Designing a minibinder for a MarR family regulator

The starting design is a 76-residue minibinder set against a DNA-binding MarR family transcriptional regulator from Longispora. All structures here are computer models, and every effect on binding is predicted from them rather than measured.

Target sequence: MQLGMFVRRLEQTLTAAKAEAFRETGLTVPQHLALLVLAASPGNFSAAQLARVCLVTPQTMSTITANLLAKGLIEKHPSDVHAQVLVLKATPAGLELLERAEPGHLAVEARLISTFTPEEQEKFREFLIRALDALTD

Starting design: MYYAYAALDLLKAIPKKKLPEAGAELFVAILAYVKKEEGKNGEEGKKIFKKLQEFAEKNYGMTPEETKELAEKAAQ

A model of the two together, with the target as the first chain:
């Protein structure tokens, strides 16, 4: 019970730090994650698959992708494997924006991990995934 | 390789119950990406590929050889 408020405050603080780091790019934290996943998976994900990978609802992903499409940061293509399926791909502009976001993203991660020893970092990861497993149906 | 490392971190944060579907989808995508980019990334590409082999062995029971074969297929 008391751990839940600590998790909530950590998530809120981490999100605020990332939002600040991404300010010049204009990306929200969810938009950055979606764009980053697509950069690592060019032409492989439908919107439904992206929602599953990002662990958000299809409705949430629809809002994220609509915004990224409107900004010209991603585009739709017929799947190379299943031509009737539309897949998402980061545009050159999207990749360029991700490259601009990289230093800020890495700086936030470095701030977080620098307070822990390598052993503490690994244990923290183990605890976090255990908590996620316990709460995921 | 920034994208691949970040996507690998996301993969490691996928809950166990989601690994068979969402995890597998992301894993295959990262494999394909790293394999396609291997000529551009040299030693960093090899380091990430080794981490993917370790992940697959731990979470999917795949040998390093099975992961290599999957990467080649996924990169086609």
């Amino acid at each position: 019970m008391q751990l839940g408020m600590f998790v909530r405050r950590l998530e809120q603080t981490l999100t605020a730090a990332k939002a600040e780091a991404f300010r010049e790019t204009g990306l929200t934290v969810p938009q950055h994650l979606a764009l980053l996943v697509l950069a690592a998976s060019p032409g492989n994900f439908s919107a439904a698959q992206l929602a599953r990978v990002c662990l958000v609802t299809p409705q949430t992903m629809s809002t994220i992708t609509a915004n990224l499409l409107a900004k010209g940061l991603i585009e739709k293509h017929p799947s190379d494997v299943h031509a009737q399926v539309l897949v998402l791909k980061a545009t050159p502009a999207g990749l360029e924006l991700l490259e601009r976001a990289e230093p800020g993203h890495l700086a936030v991660e470095a701030r977080l991990i620098s307070t822990f020893t390598p052993e503490e970092q690994e244990k923290f990861r183990e605890f976090l995934i255990r908590a996620l497993d316990a709460l995921t149906d | 390789m920034y994208y691949a490392y970040a996507a690998l971190d996301l993969l490691k944060a996928i809950p166990k119950k989601k690994l068979p579907e969402a995890g597998a989808e992301l894993f295959v995508a990262i494999l394909a990406y790293v394999k396609k980019e291997e000529g551009k990334n040299g030693e960093e590409g090899k380091k990430i590929f080794k981490k993917l082999q370790e992940f697959a062995e731990k979470n999917y029971g795949m040998t390093p050889e099975e992961t290599k074969e999957l990467a080649e297929k996924a990169a086609q």

On the binder's first helix, Tyr2 lies against target Leu36, Glu102, His105 and Leu106, and Tyr3 against target Ala39, Ala40, Leu95 and Leu98. The following loop runs past target Asp133 and Thr136. Binder Glu21 and Glu25 form salt bridges with target Arg52, and the second helix continues over target Phe45 and Pro42. Each variant carries substitutions in the binder and is compared with the parent sequence, the best design up to that point.

1. What is the call on I14V/A22F: keep, cut or indifferent? Cut; predicted binding worsens sharply. In the binder's loop, Val14 loses isoleucine's faint contact with target Val53 and Ile129. Phe22, on the second helix, adds target Leu55, but binder Glu21 loses its salt bridge to target Arg52. The ring may crowd that corner, though either substitution could be responsible.

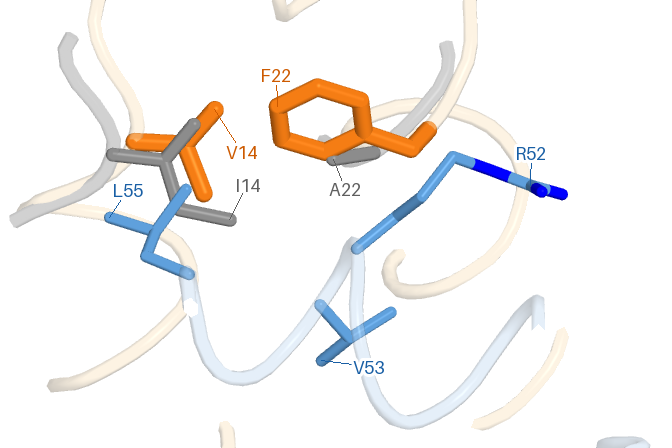
A22F and I14V near target Arg52, Val53 and Leu55, with old side chains gray, new ones orange and target residues blue. Dashes in these pictures mark polar contacts in a single prediction; the discussion ignores those that don't recur across predictions.

2. Which binds more strongly, A13L/E25D or the parent sequence? The parent sequence, by a wide predicted margin. Leu13, on the first helix, only grazes the target, as alanine does. Asp25 rests on target Phe45, giving up glutamate's contact with target Gln49 and its salt bridge to Arg52. Aspartate keeps the charge but is one carbon shorter, probably too short to reach.

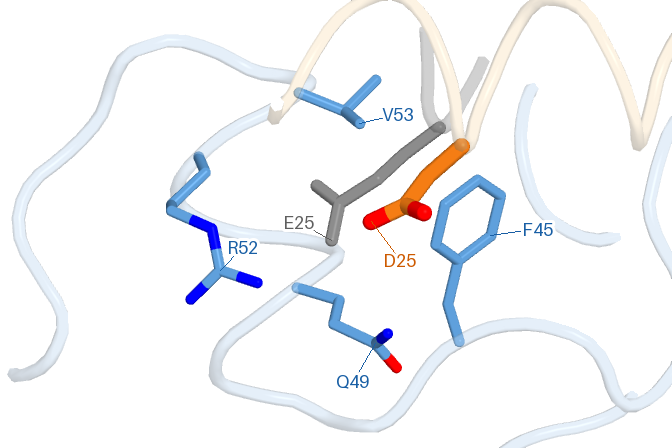
E25D with target Phe45, Gln49, Arg52 and Val53.

3. Does Y2N/P15K favour binding or disfavour it? It strongly disfavours it in the prediction, and the variant has no reliable placement on the target. Asparagine removes the ring that covers target Leu36 and Leu106 and hydrogen-bonds to His105. Lysine replaces a rigid loop proline lying against target Leu132 and Thr136. Either loss could plausibly unseat the binder.

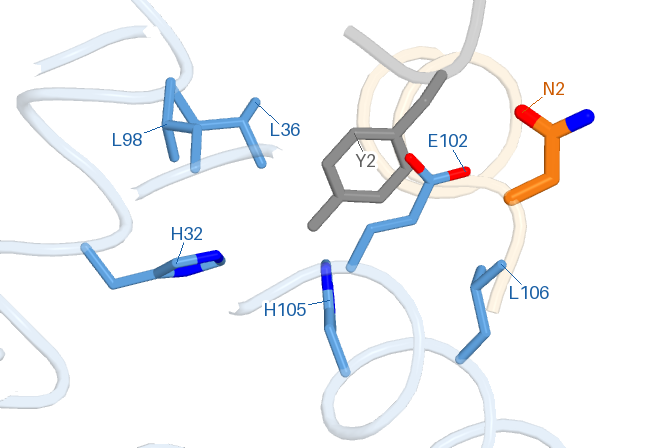
Y2N overlaid on the parent's pose, near target Leu36, Glu102, His105 and Leu106.

4. Is A13F/E25D bad news for binding? Yes, predicted binding suffers badly. The model cannot place this variant with confidence, so its contacts are unknown. Phe13 brings bulk where alanine just brushes target Ile129 and Leu132. The shortened acid at position 25 is shared with variant 2, which makes it a suspect without isolating it.

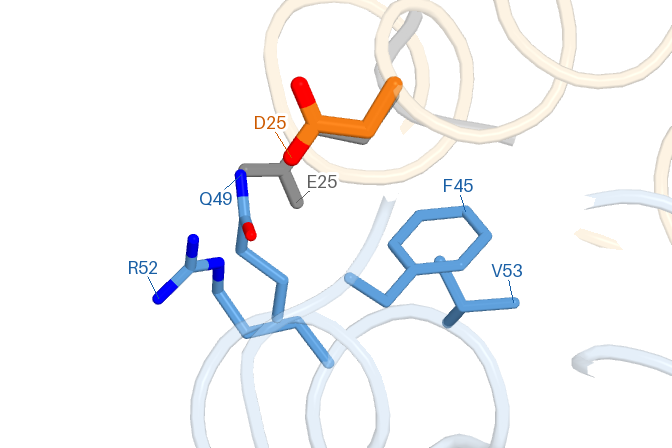
E25D beside target Phe45, Gln49, Arg52 and Val53.

5. Is Y2K/E21M a good or bad idea for binding? A bad one; predicted affinity drops. Lys2 forms a salt bridge with target Glu99 but abandons all of tyrosine's contacts, and binder Tyr3 slips off target Ala40 and Leu95. Met21 still touches target Arg52, without a charge to pair with it. The new salt bridge seems poor compensation for a well-seated ring.

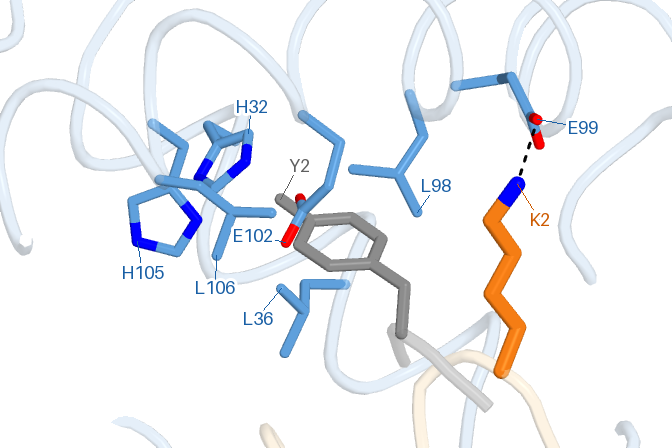
Y2K with target Leu36, Glu99, Glu102, His105 and Leu106.

6. What would you anticipate from A22G/L26I? A steep decline in predicted binding. Ile26 keeps leucine's partners, target Phe45 and Val53. Gly22 loses alanine's contact with target Arg52, and the salt bridge from binder Glu21 goes too. Glycine and branched isoleucine both suit a helix less well than the residues they replace, so the second helix may loosen.

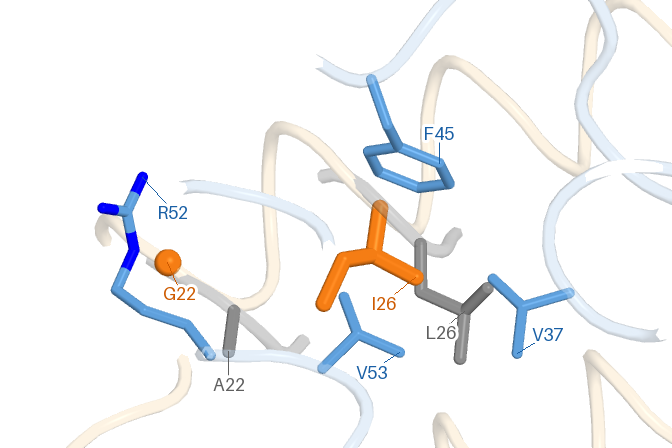
L26I and A22G near target Val37, Phe45, Arg52 and Val53.

7. Keep, cut or indifferent for K12L/Y33L? Indifferent; predicted binding is about flat, and the parent sequence stays. Position 12 only skims target Ile129 with either side chain. Leu33 keeps tyrosine's contact with target Ala40 but not Pro42, while binder Leu26 leaves target Phe45. This end of the second helix apparently can do without an aromatic ring.

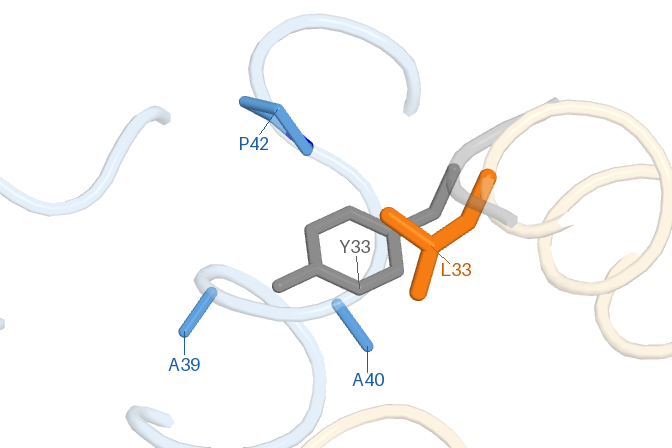
Y33L with target Ala39, Ala40 and Pro42.

8. How does K18H/E21S rank against the parent sequence? The parent sequence is predicted to bind more strongly. His18 retains lysine's contacts with target Leu55 and Thr136, but little Ser21 no longer reaches target Arg52. The loop also loses the hydrogen bond from binder Lys17 to the backbone of target Thr136, so it may be less well held overall.

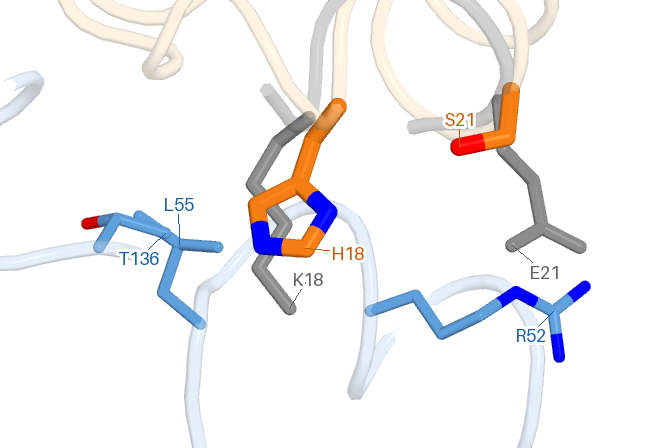
K18H and E21S near target Arg52, Leu55 and Thr136.

9. Is binding favoured or disfavoured by Y3R/N41F? Neither, the model suggests, so the parent sequence stands. Arg3 gives up target Ala40 and Leu95, keeps Ala39 and Leu98, and adds Leu36 and a salt bridge to Glu99. Its long stem and charged tip may together make up for the ring. Position 41 has no lasting target contact before or after.

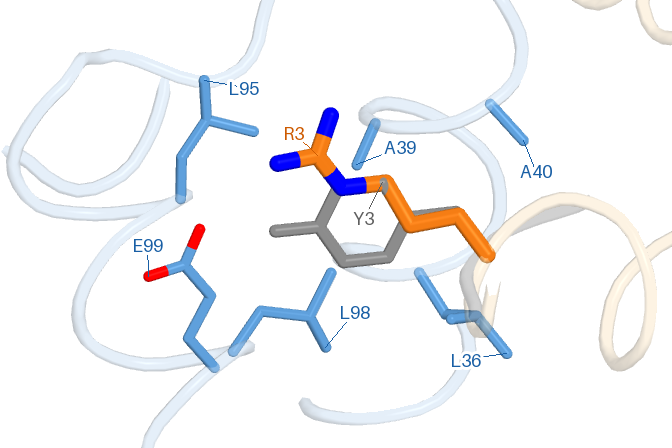
Y3R with target Leu36, Ala39, Ala40, Leu95, Leu98 and Glu99.

10. Does Y3R/E21F spell bad news for binding? Yes, predicted binding falls heavily, and no dependable pose emerges. Because Arg3 is tolerated in variant 9, suspicion falls on Phe21 or on the combination. A rigid, greasy ring replaces the flexible glutamate paired with target Arg52, and may fit poorly against that charged side chain.

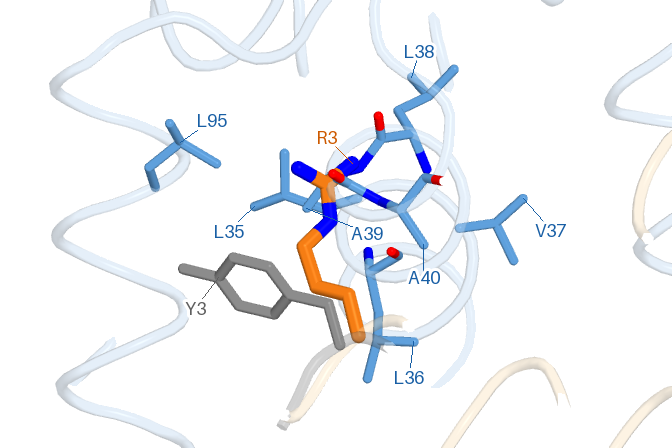
Y3R superimposed on the parent's pose, near target Leu36, Ala39, Ala40 and Leu95.

11. Good idea or bad idea for binding: Y3W/I14F? Bad idea; modelled binding drops. Trp3 hydrogen-bonds to the backbone of target Ala39 and trades Leu98 for Glu99, while Phe14 settles against target Val53. Elsewhere, binder Glu21 leaves target Arg52 and binder Lys17 leaves target Asp137. The larger rings may gain their contacts by displacing the loop.

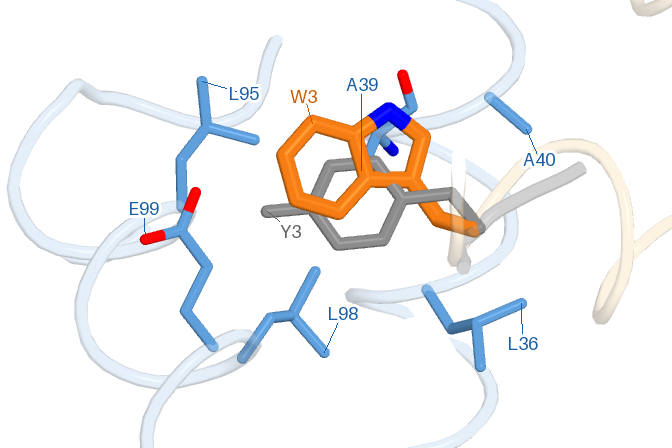
Y3W with target Ala39, Ala40, Leu95, Leu98 and Glu99.

12. If you tried K18R/A29L, what would you expect? A decline in predicted binding. Arg18 keeps target Thr136 but loses Leu55. On the second helix, Leu29 adds target Ala40 to alanine's partners, Ser41 and Phe45. However, binder Leu26 comes off target Phe45 and binder Lys17 loses its hydrogen bond, perhaps because the bigger side chains shift their neighbours.

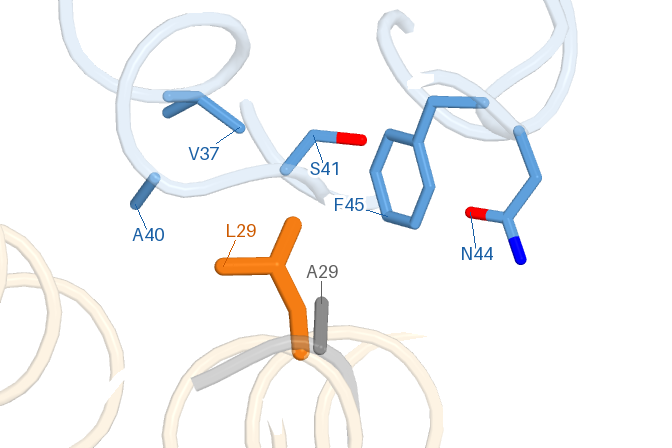
A29L near target Ala40, Ser41, Asn44 and Phe45.

13. Should K12Q/L26Y be kept, cut or met with indifference? Cut; computed binding worsens. Gln12 remains peripheral, brushing target Arg125 and Ile129. Tyr26 keeps target Phe45 and Val53 and adds Val37, while binder Pro15 loses target Leu132. The contacts do not clearly explain this result.

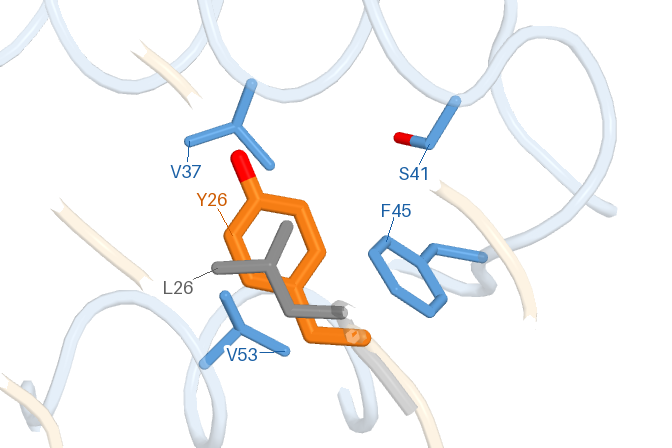
L26Y with target Val37, Ser41, Phe45 and Val53.

14. Between L10W/A29W and the parent sequence, which binds more strongly? The parent sequence is predicted to be far stronger. Leu10, on the first helix, touches the target only lightly; Trp10 presses on target Leu33, Cys54 and Leu55 and hydrogen-bonds to the Val53 backbone. Trp29 adds target Pro42 and Asn44, while binder Leu26 loses target Phe45. Two tryptophans may be more bulk than this face accommodates.

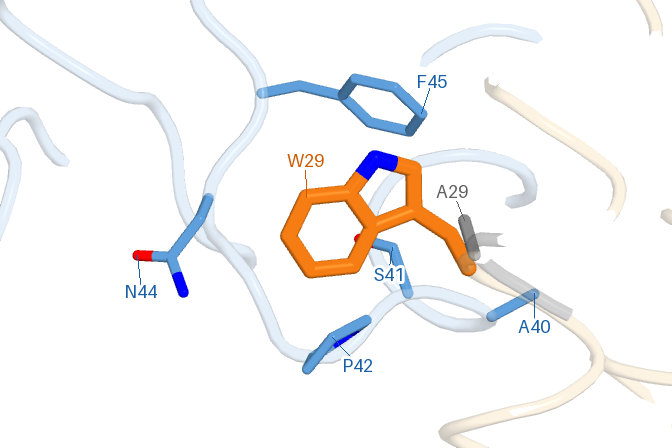
A29W near target Ser41, Pro42, Asn44 and Phe45.

15. Does D9E/K16R work for binding or against it? For it, by prediction, and this variant becomes the parent sequence. Position 9 makes no steady target contact with either acid. Arg16 keeps the backbone hydrogen bond to target Asp133 and adds a salt bridge, though binder Lys17 loses its hydrogen bond. Arginine's broad charged tip suits a carboxylate and is the likelier cause, but Glu9 could also steady the helix.

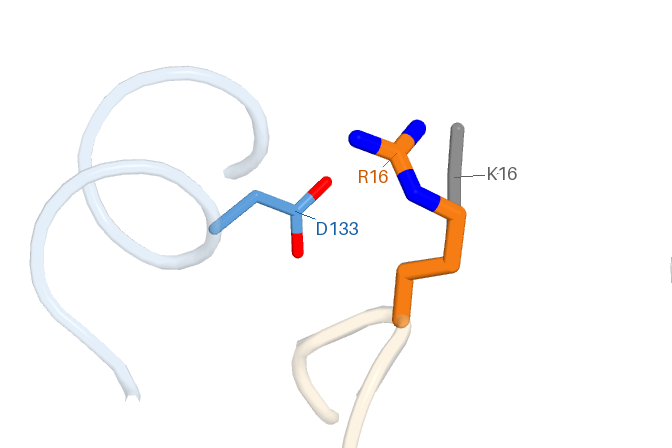
K16R with target Asp133.

16. Is L10Y/E21K bad news for binding? No, good news: predicted binding rises, and both substitutions join the parent sequence. Tyr10 rests on target Leu33 and hydrogen-bonds to the backbone of Val53 and Cys54. Binder Tyr3 gains a hydrogen bond to target Glu99, and binder Lys17 regains its own to target Thr136. Lys21 still touches target Arg52 but swaps a salt bridge for like charges, so the new hydrogen bonds probably outweigh that cost.

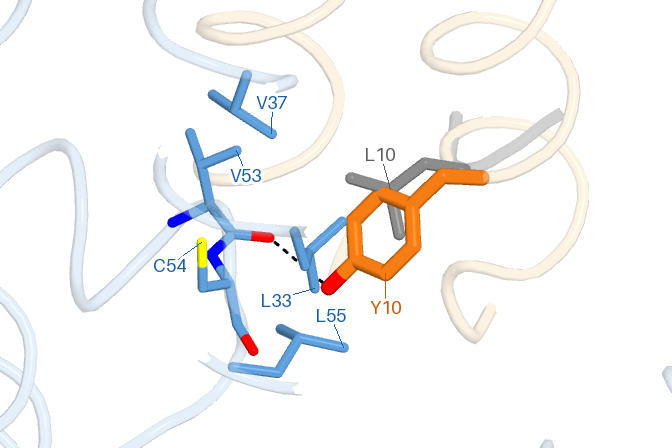
L10Y with target Leu33, Val37, Val53, Cys54 and Leu55.

17. Would K18N/A22W be a good or bad idea? A bad idea; predicted affinity falls. The shorter Asn18 only just reaches target Leu55 and Thr136. Trp22 adds target Val53, but binder Lys21 leaves target Arg52 and binder Tyr2 leaves target Leu106. As in variant 1, a ring at position 22 may be pushing its neighbour aside.

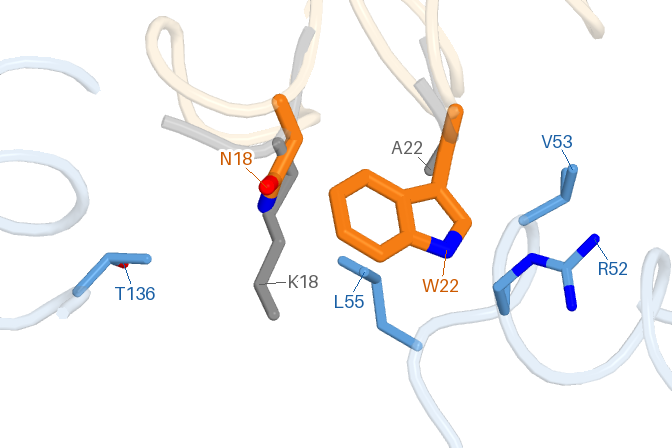
A22W and K18N near target Arg52, Val53, Leu55 and Thr136.

18. What outcome do you anticipate for Y3K/E25D? A decline, according to the model. Lys3 loses target Ala40 and Leu98 and tyrosine's hydrogen bonds, without forming the salt bridge to Glu99 that arginine makes. Asp25 again misses target Arg52, and binder Lys21 and Ala22 also part from it. Both helices appear to lose some grip.

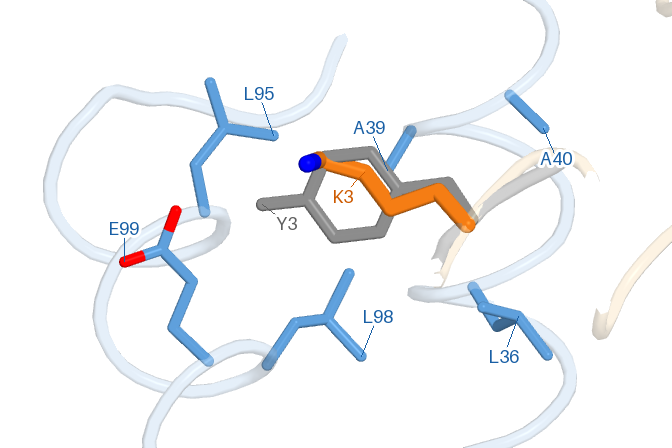
Y3K with target Leu36, Ala39, Ala40, Leu95, Leu98 and Glu99.

The best design is variant 16, carrying D9E/L10Y/K16R/E21K. Its interface is modelled with confidence, and it is predicted to bind better than the starting design.

Final design: MYYAYAALEYLKAIPRKKLPKAGAELFVAILAYVKKEEGKNGEEGKKIFKKLQEFAEKNYGMTPEETKELAEKAAQ

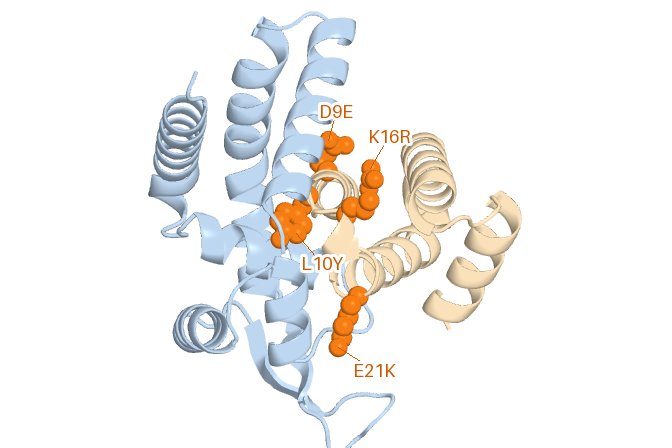
The final complex, with the target pale blue, the binder pale orange and side chains that differ from the start as orange spheres.

What does this target want from a binder? Since the substitutions come in pairs, each preference is an inference. On the first helix, the predictions favour rings that both pack and hydrogen-bond: Tyr2 by target Leu36 and His105, Tyr3 by target Leu95 and Glu99, and Tyr10 by the backbone of target Val53 and Cys54. Arginine appears tolerable at position 3. In the loop, they favour Arg16 paired with target Asp133, and Lys18 lying across target Leu55 and Thr136. Position 21 need not be acidic, at least alongside Tyr10.

On the second helix, the predictions favour Glu25, long enough to reach target Arg52, with Leu26 against target Val53 and small alanines at 22 and 29. Binder positions 12, 33 and 41 look more forgiving. The changes to avoid are removing the ring at 2, shortening the acid at 25, putting glycine at 22, and adding bulk at 22, 26 or 29, where extra contacts come with weaker predicted binding.